Tuning an antibody against a thioredoxin family protein

The target, a thioredoxin family protein from an Acholeplasmataceae bacterium, or possibly one domain of it: MVNMITYLNSLNYNKEVTLNKKRVILLFTASWCLACDEILPKYEQWAKRYSNKLEFKIVDMHKNKRIVKKYDVASSLTFLIIENKTVINRFAGMQTDETFDYFINRK

The starting antibody Fv: VH: QVKLVQSGAEVKKPGASVKVSCKASGYDSIYYAIAWVRQAPGQGLEWIGEIEVVNGNTNYAQKFQGRATMTADTSTSTVYMELSSLRSEDTAVYYCARSRIHLYRYGVWGQGTTVTVSS VL: DIQMTQSPSSLSASVGDRVTITCQASQDVEGELNWYQQKPGKAPKLLIYYANKLKSGVPSRFSGSGSGTDYTFTISSLQPEDIATYYCQQAEDPPYTFGGGTKVEIK

In silico complex, binder last:
């Protein structure tokens, strides 16, 4: 099975996000997240489906408080789409295949 | 439903090594960590270490550093834990347990493997 | 390493009694504290994660509370099927250590 998701930390953040020329999506997760067991299998499927459009990343909110603060993320299940160092879209909560597709294609 | 199925009981002499397997069935995701936890007779639970299946990264408790080796075979959905230089105090039931990476909770456990070390 | 001190080591209570078990960490674990139930000859079973989040399918008589270094596990009305040994586990910093366990019996 091929890895399609990067787990961000302080060591790889700059390479994987700041210096990345491709569009990236960040999903903020936490151990206190009740819905993460449901959303994460979907996120894995979306990473496969949309690998040619976005690079998929996960941020553990507990261990990456600097990244959380940088993007002013208030809750788990927050999604940020970043291109050229700029957040171009932000959405949160449980998603369906249809709502996720809508948000990643939103201008 | 994910199940973790472990290899059978082992009887070993001091100084030998043992290799225990933990096979996941019913799900093929690589985005999990497999931990090994042991329990000596009449004693509590002792965390040995873990392996992240997606990247092969390991973390061992200092007590087991140099004696425990964990590996993953993603083609068979199987994780192995090898413990070397066995002593009588290594006699225990060895469990594998699984958590999604970064969720830090063991929601699925194997049935346990009894390892007996005696002369 | 973070040491986990769990008390009491054993207790006996009647069916219907409120049971309280405590767990103290040697340093702040920031809510990363799980509770497991283990019956004789069986693997542990996760009941509570992140101090107070009930795993799906776990009866509501089980609860957890606490923060920092001090955590409490409660069975609101002890049932015969709750005879087991209970363990806390910190999940803040590896090695992810367990408490010494509390054996719960019906008197």
């Amino acid at each position: 099975m091929v890895n399609m998701i990067t787990y961000l930390n302080s060591l790889n953040y700059n390479k994987e996000v700041t210096l990345n020329k491709k569009r990236v999506i960040l999903l903020f997760t936490a151990s206190w997240c009740l819905a993460c067991d449901e959303i994460l299998p979907k996120y894995e499927q979306w990473a496969k489906r949309y690998s040619n459009k976005l690079e998929f990343k996960i941020v553990d909110m507990h261990k990456n408080k600097r990244i959380v603060k940088k993007y002013d993320v208030a809750s788990s299940l927050t999604f940020l789409i970043i291109e050229n160092k700029t957040v171009i879209n932000r959405f949160a909560g449980m998603q369906t295949d249809e709502t996720f597709d809508y948000f990643i294609n939103r201008k | 439903q994910v199940k973790l199925v472990q290899s059978g009981a082992e009887v070993k002499k001091p100084g030998a090594s043992v290799k225990v397997s933990c096979k996941a069935s019913g799900y093929d995701s690589i985005y999990y960590a497999i931990a090994w936890v042991r329990q000596a007779p009449g004693q509590g639970l002792e965390w040995i270490g873990e392996i992240e299946v997606v990247n092969g990264n390991t973390n061992y408790a200092q007590k087991f550093q140099g004696r425990a080796t964990m590996t993953a075979d993603t083609s068979t959905s199987t994780v192995y834990m090898e413990l070397s230089s066995l002593r009588s105090e290594d006699t225990a039931v060895y469990y594998c347990a699984r958590s999604r990476i970064h969720l830090y909770r063991y929601g699925v456990w194997g049935q346990g493997t009894t390892v007996t070390v005696s002369s | 390493d973070i040491q986990m001190t769990q008390s009491p080591s054993s207790l006996s209570a009647s069916v219907g009694d409120r049971v309280t078990i405590t767990c103290q960490a040697s340093q702040d674990v920031e809510g990363e504290l799980n509770w497991y139930q283990q019956k004789p000859g069986k693997a542990p079973k996760l009941l509570i994660y992140y101090a107070n989040k009930l795993k799906s399918g776990v009866p509501s008589r089980f609860s957890g509370s606490g923060s920092g270094t001090d955590y409490t596990f409660t069975i609101s009305s002890l049932q015969p099927e709750d005879i087991a040994t209970y363990y806390c586990q910190q999940a803040e910093d590896p090695p992810y250590t367990f408490g010494g366990g509390t054996k719960v019996e019906i008197k």

The site spans the target's N-terminal residues, the loop around Trp32, a helical stretch from Cys36 to Glu44, and Asp60 to Lys63. Antibody residues are marked heavy or light and numbered sequentially along each chain; unmarked residues are the target's. All structures and effects come from computer prediction, not measurement. Each trial is compared with the baseline, the best design so far.

Problem 1. Heavy Arg100, in CDR-H3, lies against Leu40 and Pro41 and forms a salt bridge with Glu44; heavy Gly107 has no steady contact. What do heavy R100V and G107N do?

Solution. The design is predicted to bind better and becomes the baseline. Heavy Val100 rests on Asp37 and Leu40, and heavy Asn107 hydrogen-bonds to Asp37. A compact hydrophobic side chain and a new polar bond may together outweigh the lost salt bridge.

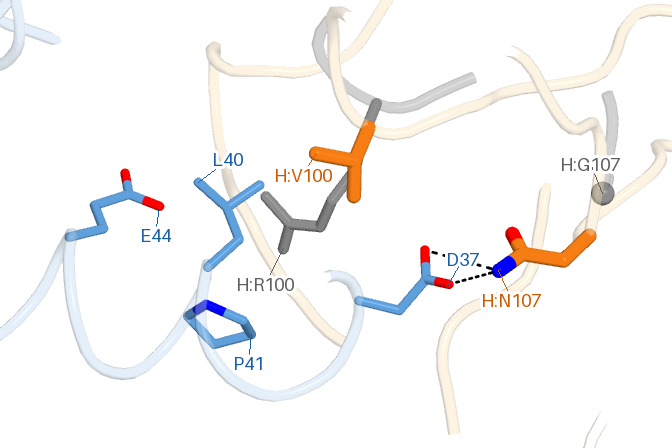
Heavy R100V and G107N near Asp37, Leu40 and Glu44, with old side chains gray, new ones orange and target residues blue. Throughout, dashed lines are the polar contacts of just the one model drawn; the text counts only contacts that most of the models share.

Problem 2. Heavy Tyr32, in CDR-H1, touches Leu40, and heavy Asn107 bonds to Asp37. How do heavy Y32F and N107L fare?

Solution. The modelled interaction gets much weaker. Heavy Phe32 leaves Leu40, while heavy Leu107 meets Asp37 but cannot hydrogen-bond to it. Either loss could matter.

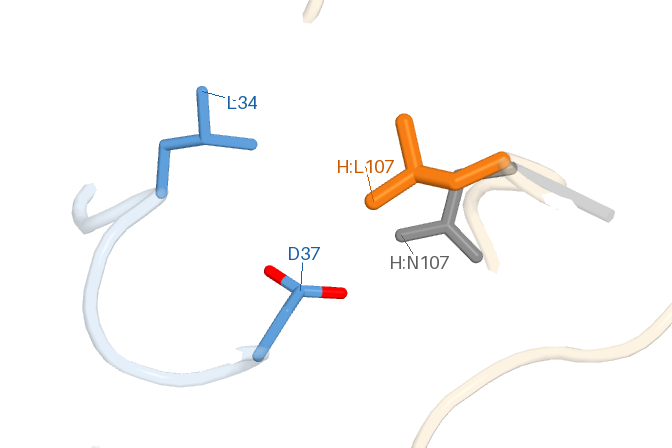
Heavy N107L with Leu34 and Asp37.

Problem 3. Heavy Tyr31 hydrogen-bonds to Asn3 and the backbone of Met4 and Ile5, and packs against Ile5, Tyr7, Leu40 and Glu44. Light Glu32 bonds to Ser31 and touches His62. What follows from heavy Y31R with light E32Y?

Solution. This is expected to be a far weaker binder. No reliable placement on the target emerges, perhaps because two hydrogen-bonding anchors change at once.

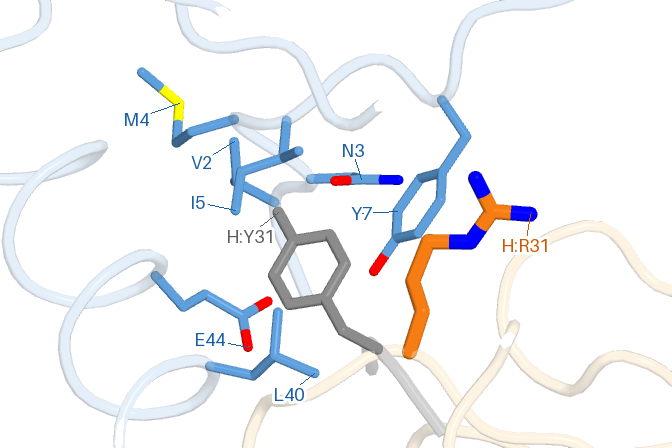
Heavy Y31R with Asn3, Ile5, Tyr7 and Glu44.

Problem 4. Heavy Leu103, in CDR-H3, sits against Cys36 and Asp37, and heavy Tyr32 against Leu40. What about heavy Y32F with L103A?

Solution. The variant is predicted to bind worse. Heavy Phe32 again loses Leu40, and heavy Ala103 touches only Ser31, probably being too short to fill the leucine's space.

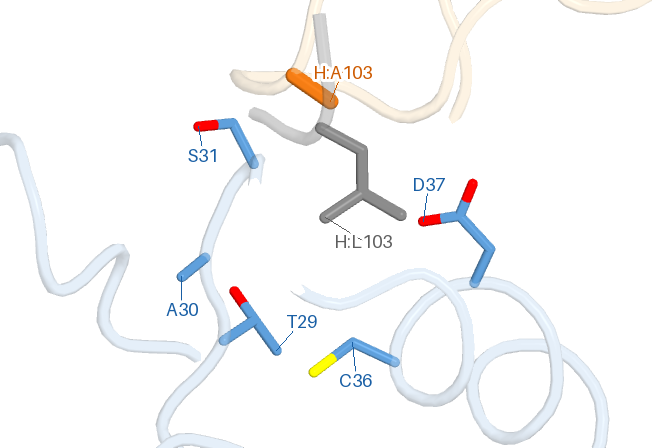
Heavy L103A with Ser31, Cys36 and Asp37.

Problem 5. Light Tyr50, in CDR-L2, lies on Trp32. Light Glu92, in CDR-L3, bonds to His62 and Lys63, also pairing with the latter's charge. What happens with light Y50K and E92L?

Solution. Predicted binding is much weaker, and the complex cannot be modelled with confidence. Giving up both an aromatic contact and a charge pair is a plausible cause.

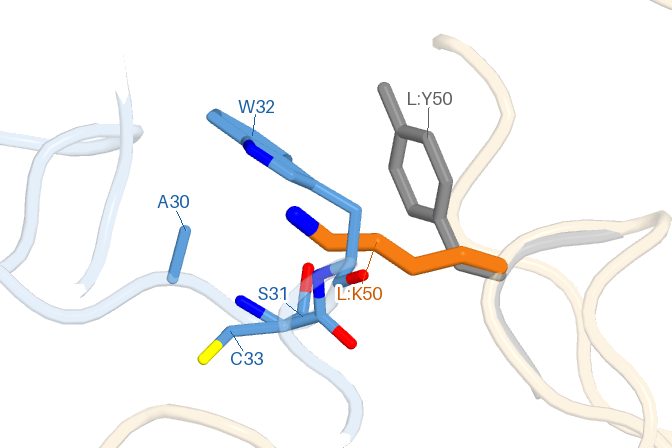
Light Y50K, overlaid on the earlier design's pose, with Ser31 and Trp32.

Problem 6. Light Val29 makes no lasting contact, while light Tyr49, in the framework, touches Trp32 and Leu34. What do light V29I and Y49F bring?

Solution. The pair is expected to help, and both mutations join the baseline. Light Ile29 stays off the target, and light Phe49 keeps only Leu34. Phenylalanine suits a nonpolar neighbor, but the contacts do not explain the gain.

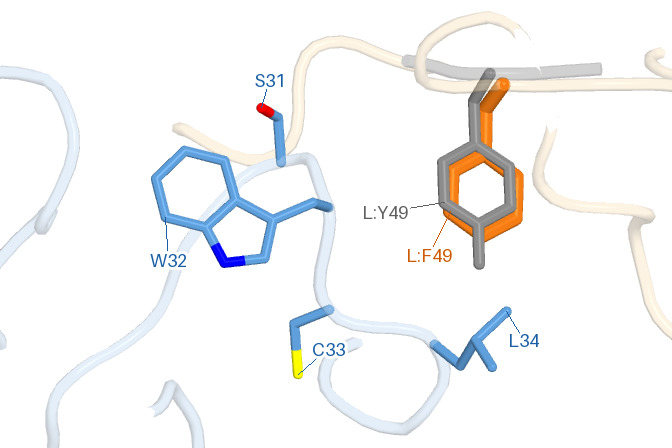
Light Y49F with Trp32 and Leu34.

Problem 7. Heavy Tyr27 touches Pro41 and hydrogen-bonds to Glu44; heavy Tyr31 bonds to the N-terminal stretch. How does the design respond to heavy Y27R and Y31L?

Solution. It is predicted to bind far more weakly. Heavy Arg27 only grazes Gln45. Heavy Leu31 still meets Ile5, Tyr7 and Glu44 but makes no hydrogen bonds, suggesting that nonpolar bulk cannot replace these tyrosines.

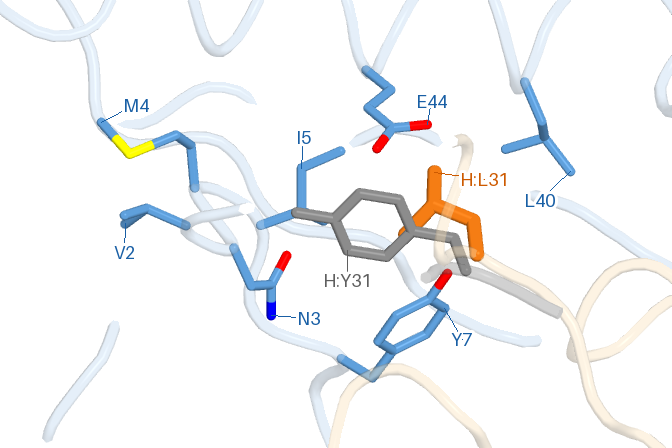
Heavy Y31L with Asn3, Ile5, Tyr7 and Glu44.

Problem 8. In CDR-H3, heavy His102 rests against Tyr7 and Asp60, and heavy Tyr104 brushes Ser31, Asp60 and Lys63. What comes of heavy H102D and Y104K?

Solution. The modelled interaction gets stronger, and both are kept. Heavy Asp102 forms a salt bridge with Lys63, which may outweigh repulsion from nearby Asp60. Heavy Lys104 just skims Ser31 and His62, though its share cannot be separated.

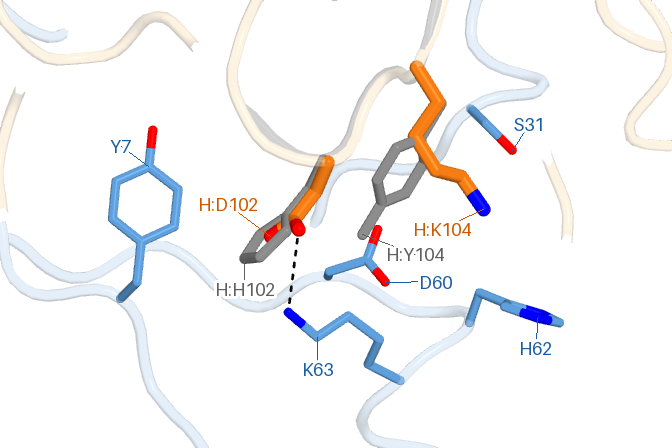
Heavy H102D and Y104K with Asp60, His62 and Lys63.

Problem 9. Heavy Arg105 bonds to the backbone of Ser31 and Cys33 and pairs with Asp37; light Glu30 grazes His62. What is the effect of heavy R105S with light E30Q?

Solution. These mutations are expected to hurt badly, and the prediction settles on no dependable binding position. Serine has neither arginine's reach nor its charge, making the heavy mutation the likelier cause.

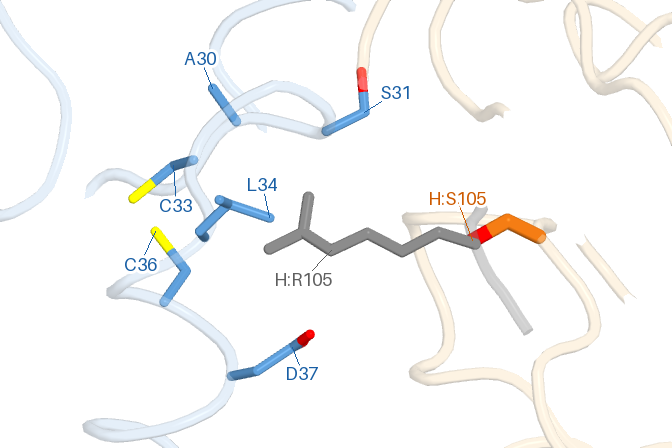
Heavy R105S with Ser31, Cys33 and Asp37.

Problem 10. Heavy Leu103 now contacts Ala30, Cys36 and Asp37, and light Tyr50 contacts Ser31 and Trp32. What if heavy L103Y is paired with light Y50F?

Solution. A much weaker binder is expected. Heavy Tyr103 trades Cys36 and Asp37 for Ser31, light Phe50 retains only Trp32, and the salt bridge to Lys63 disappears. The larger ring may fit the leucine's niche poorly.

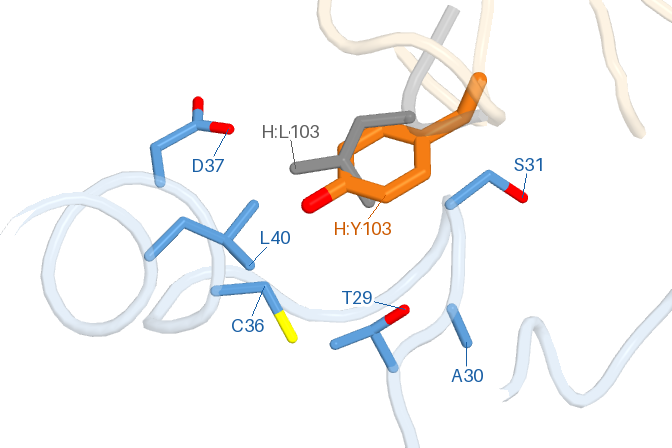
Heavy L103Y with Ala30, Ser31, Cys36 and Asp37.

Problem 11. Heavy Asn107 now only brushes Asp37, and light Phe49 lies on Leu34. What does restoring the starting residues, through heavy N107G and light F49Y, do?

Solution. The design is predicted to bind worse. Heavy Gly107 has no steady contact, and light Tyr49 still touches Leu34. These small differences explain little, but suggest that at least one of the replaced residues contributes.

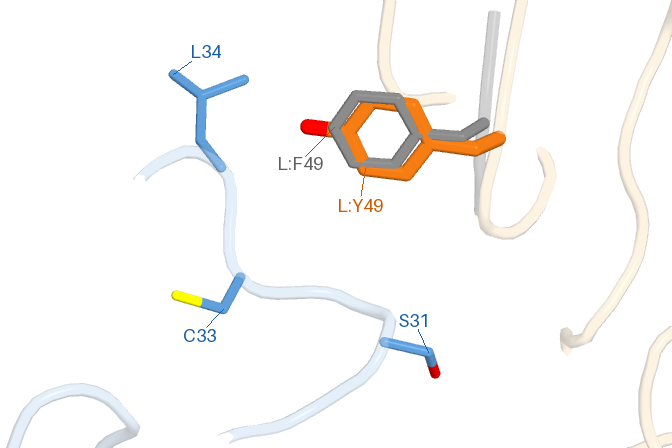
Light F49Y with Ser31, Cys33 and Leu34.

Problem 12. Heavy Tyr32 meets Leu40, and heavy Arg105 links Asp37 to the backbone of Ser31 and Cys33. Where do heavy Y32I and R105H lead?

Solution. The modelled interaction gets weaker. Heavy Ile32 misses Leu40. Heavy His105 hydrogen-bonds to Asp37 but lacks the salt bridge and backbone bonds, probably because it is shorter and mostly uncharged.

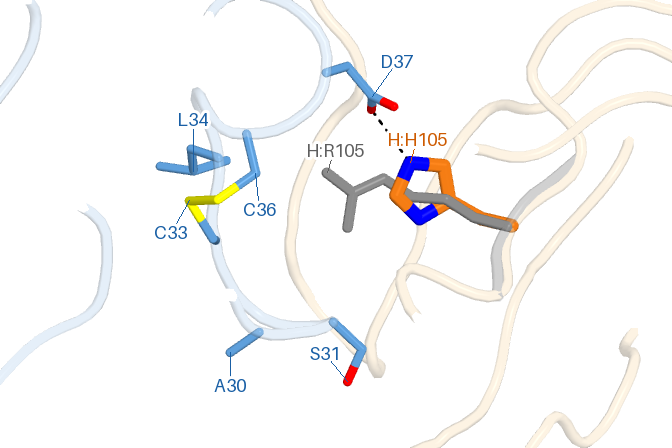
Heavy R105H with Ser31, Cys33 and Asp37.

Problem 13. Heavy Tyr31 bonds to Asn3, Met4 and Ile5, while light Tyr50 covers Ser31 and Trp32. How do heavy Y31W and light Y50A compare?

Solution. The variant is predicted to bind far worse. Heavy Trp31 touches Ile5, Tyr7 and Ile58 without the tyrosine's hydrogen bonds, and light Ala50 keeps only Trp32. Extra ring area apparently does not offset these losses.

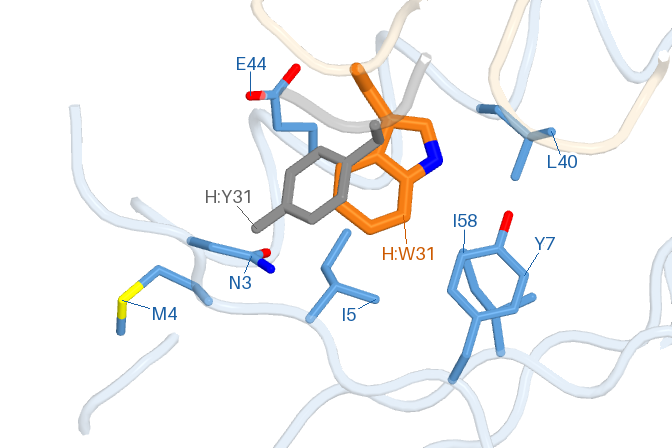
Heavy Y31W with Asn3, Ile5, Tyr7 and Ile58.

Problem 14. Heavy Tyr32 leans on Leu40, and light Glu92 hydrogen-bonds to His62. What results from heavy Y32E with light E92L?

Solution. This combination is expected to hurt. Light Leu92 cannot form that bond and only skims His62. Heavy Glu32 loses Leu40, as phenylalanine and isoleucine do, so that contact may need the whole tyrosine.

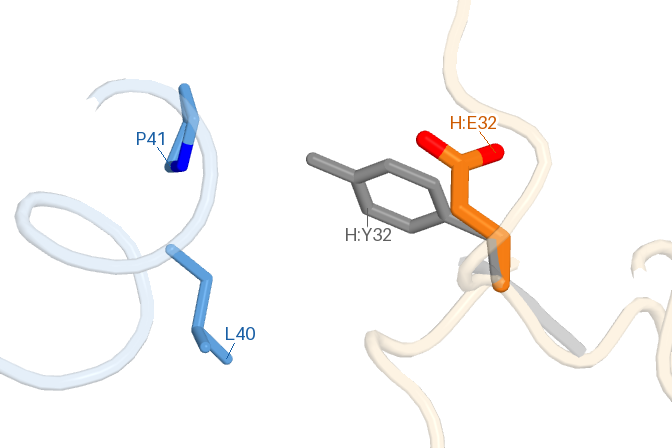
Heavy Y32E with Leu40 and Pro41.

Problem 15. Heavy Tyr31 both packs and hydrogen-bonds at the N-terminal stretch; heavy Leu103 contacts Ala30, Cys36 and Asp37. What do heavy Y31F and L103M change?

Solution. The design is predicted to bind much more weakly. Heavy Phe31 retains most of the packing but no hydrogen bonds. Heavy Met103 lies against Thr29, Ala30 and Ser31, leaving Cys36 and Asp37 as alanine and tyrosine do, so leucine's branched shape may matter.

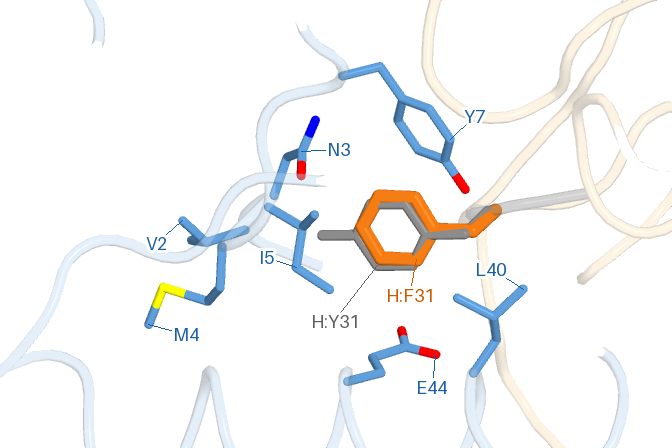
Heavy Y31F with Asn3, Met4, Ile5 and Tyr7.

Problem 16. Heavy Tyr31 bonds to Asn3 and the neighboring backbone, and light Glu30 brushes His62. What about heavy Y31F with light E30L?

Solution. A weaker binder is expected. Light Leu30 still only brushes His62. Heavy Phe31 preserves the packing on Ile5, Tyr7, Leu40 and Glu44, pointing to the missing hydroxyl as the likely cost.

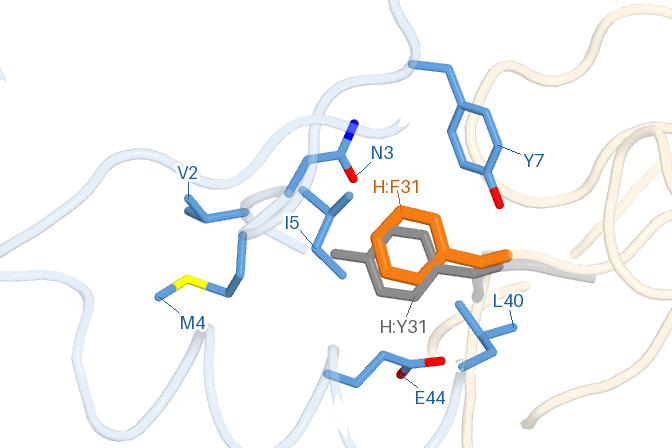
Heavy Y31F with Asn3, Ile5, Leu40 and Glu44.

The best design comes from trial 8 and carries heavy R100V, H102D, Y104K and G107N with light V29I and Y49F. Its interface is modelled with confidence, and it is predicted to bind far more tightly than the start.

The final sequence: VH: QVKLVQSGAEVKKPGASVKVSCKASGYDSIYYAIAWVRQAPGQGLEWIGEIEVVNGNTNYAQKFQGRATMTADTSTSTVYMELSSLRSEDTAVYYCARSVIDLKRYNVWGQGTTVTVSS VL: DIQMTQSPSSLSASVGDRVTITCQASQDIEGELNWYQQKPGKAPKLLIFYANKLKSGVPSRFSGSGSGTDYTFTISSLQPEDIATYYCQQAEDPPYTFGGGTKVEIK

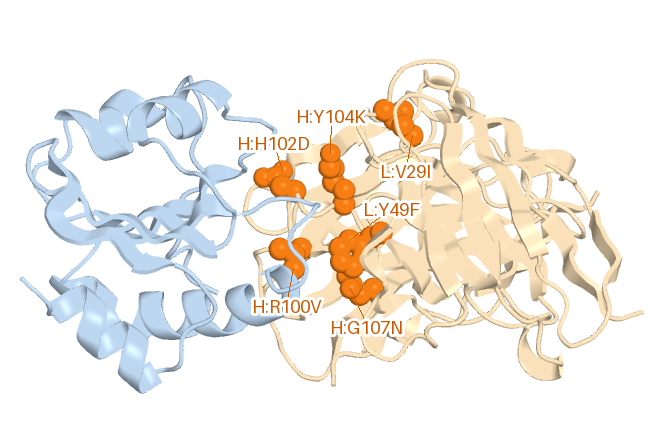
The final complex, with the target pale blue, the antibody pale orange and side chains that differ from the start as orange spheres.

Since every mutation has a partner, individual preferences remain inferences. The predictions favor tyrosines at heavy 27, 31 and 32, with heavy Tyr31 supplying both a ring for packing and a hydroxyl for the N-terminal stretch. In CDR-H3 they favor compact heavy Val100 against Leu40, acidic heavy Asp102 facing Lys63, branched heavy Leu103 beside Cys36, long, positive heavy Arg105 reaching Asp37 and the loop backbone, and polar heavy Asn107 nearby. Light Phe49 and Tyr50 provide rings for Leu34 and Trp32, while light Glu32 and Glu92 accept hydrogen bonds from Ser31 and His62. The predictions argue against stripping hydroxyls from heavy Tyr31, heavy Tyr32 or light Tyr50, reshaping heavy Leu103, shortening heavy Arg105, or replacing hydrogen-bonding side chains with purely nonpolar ones.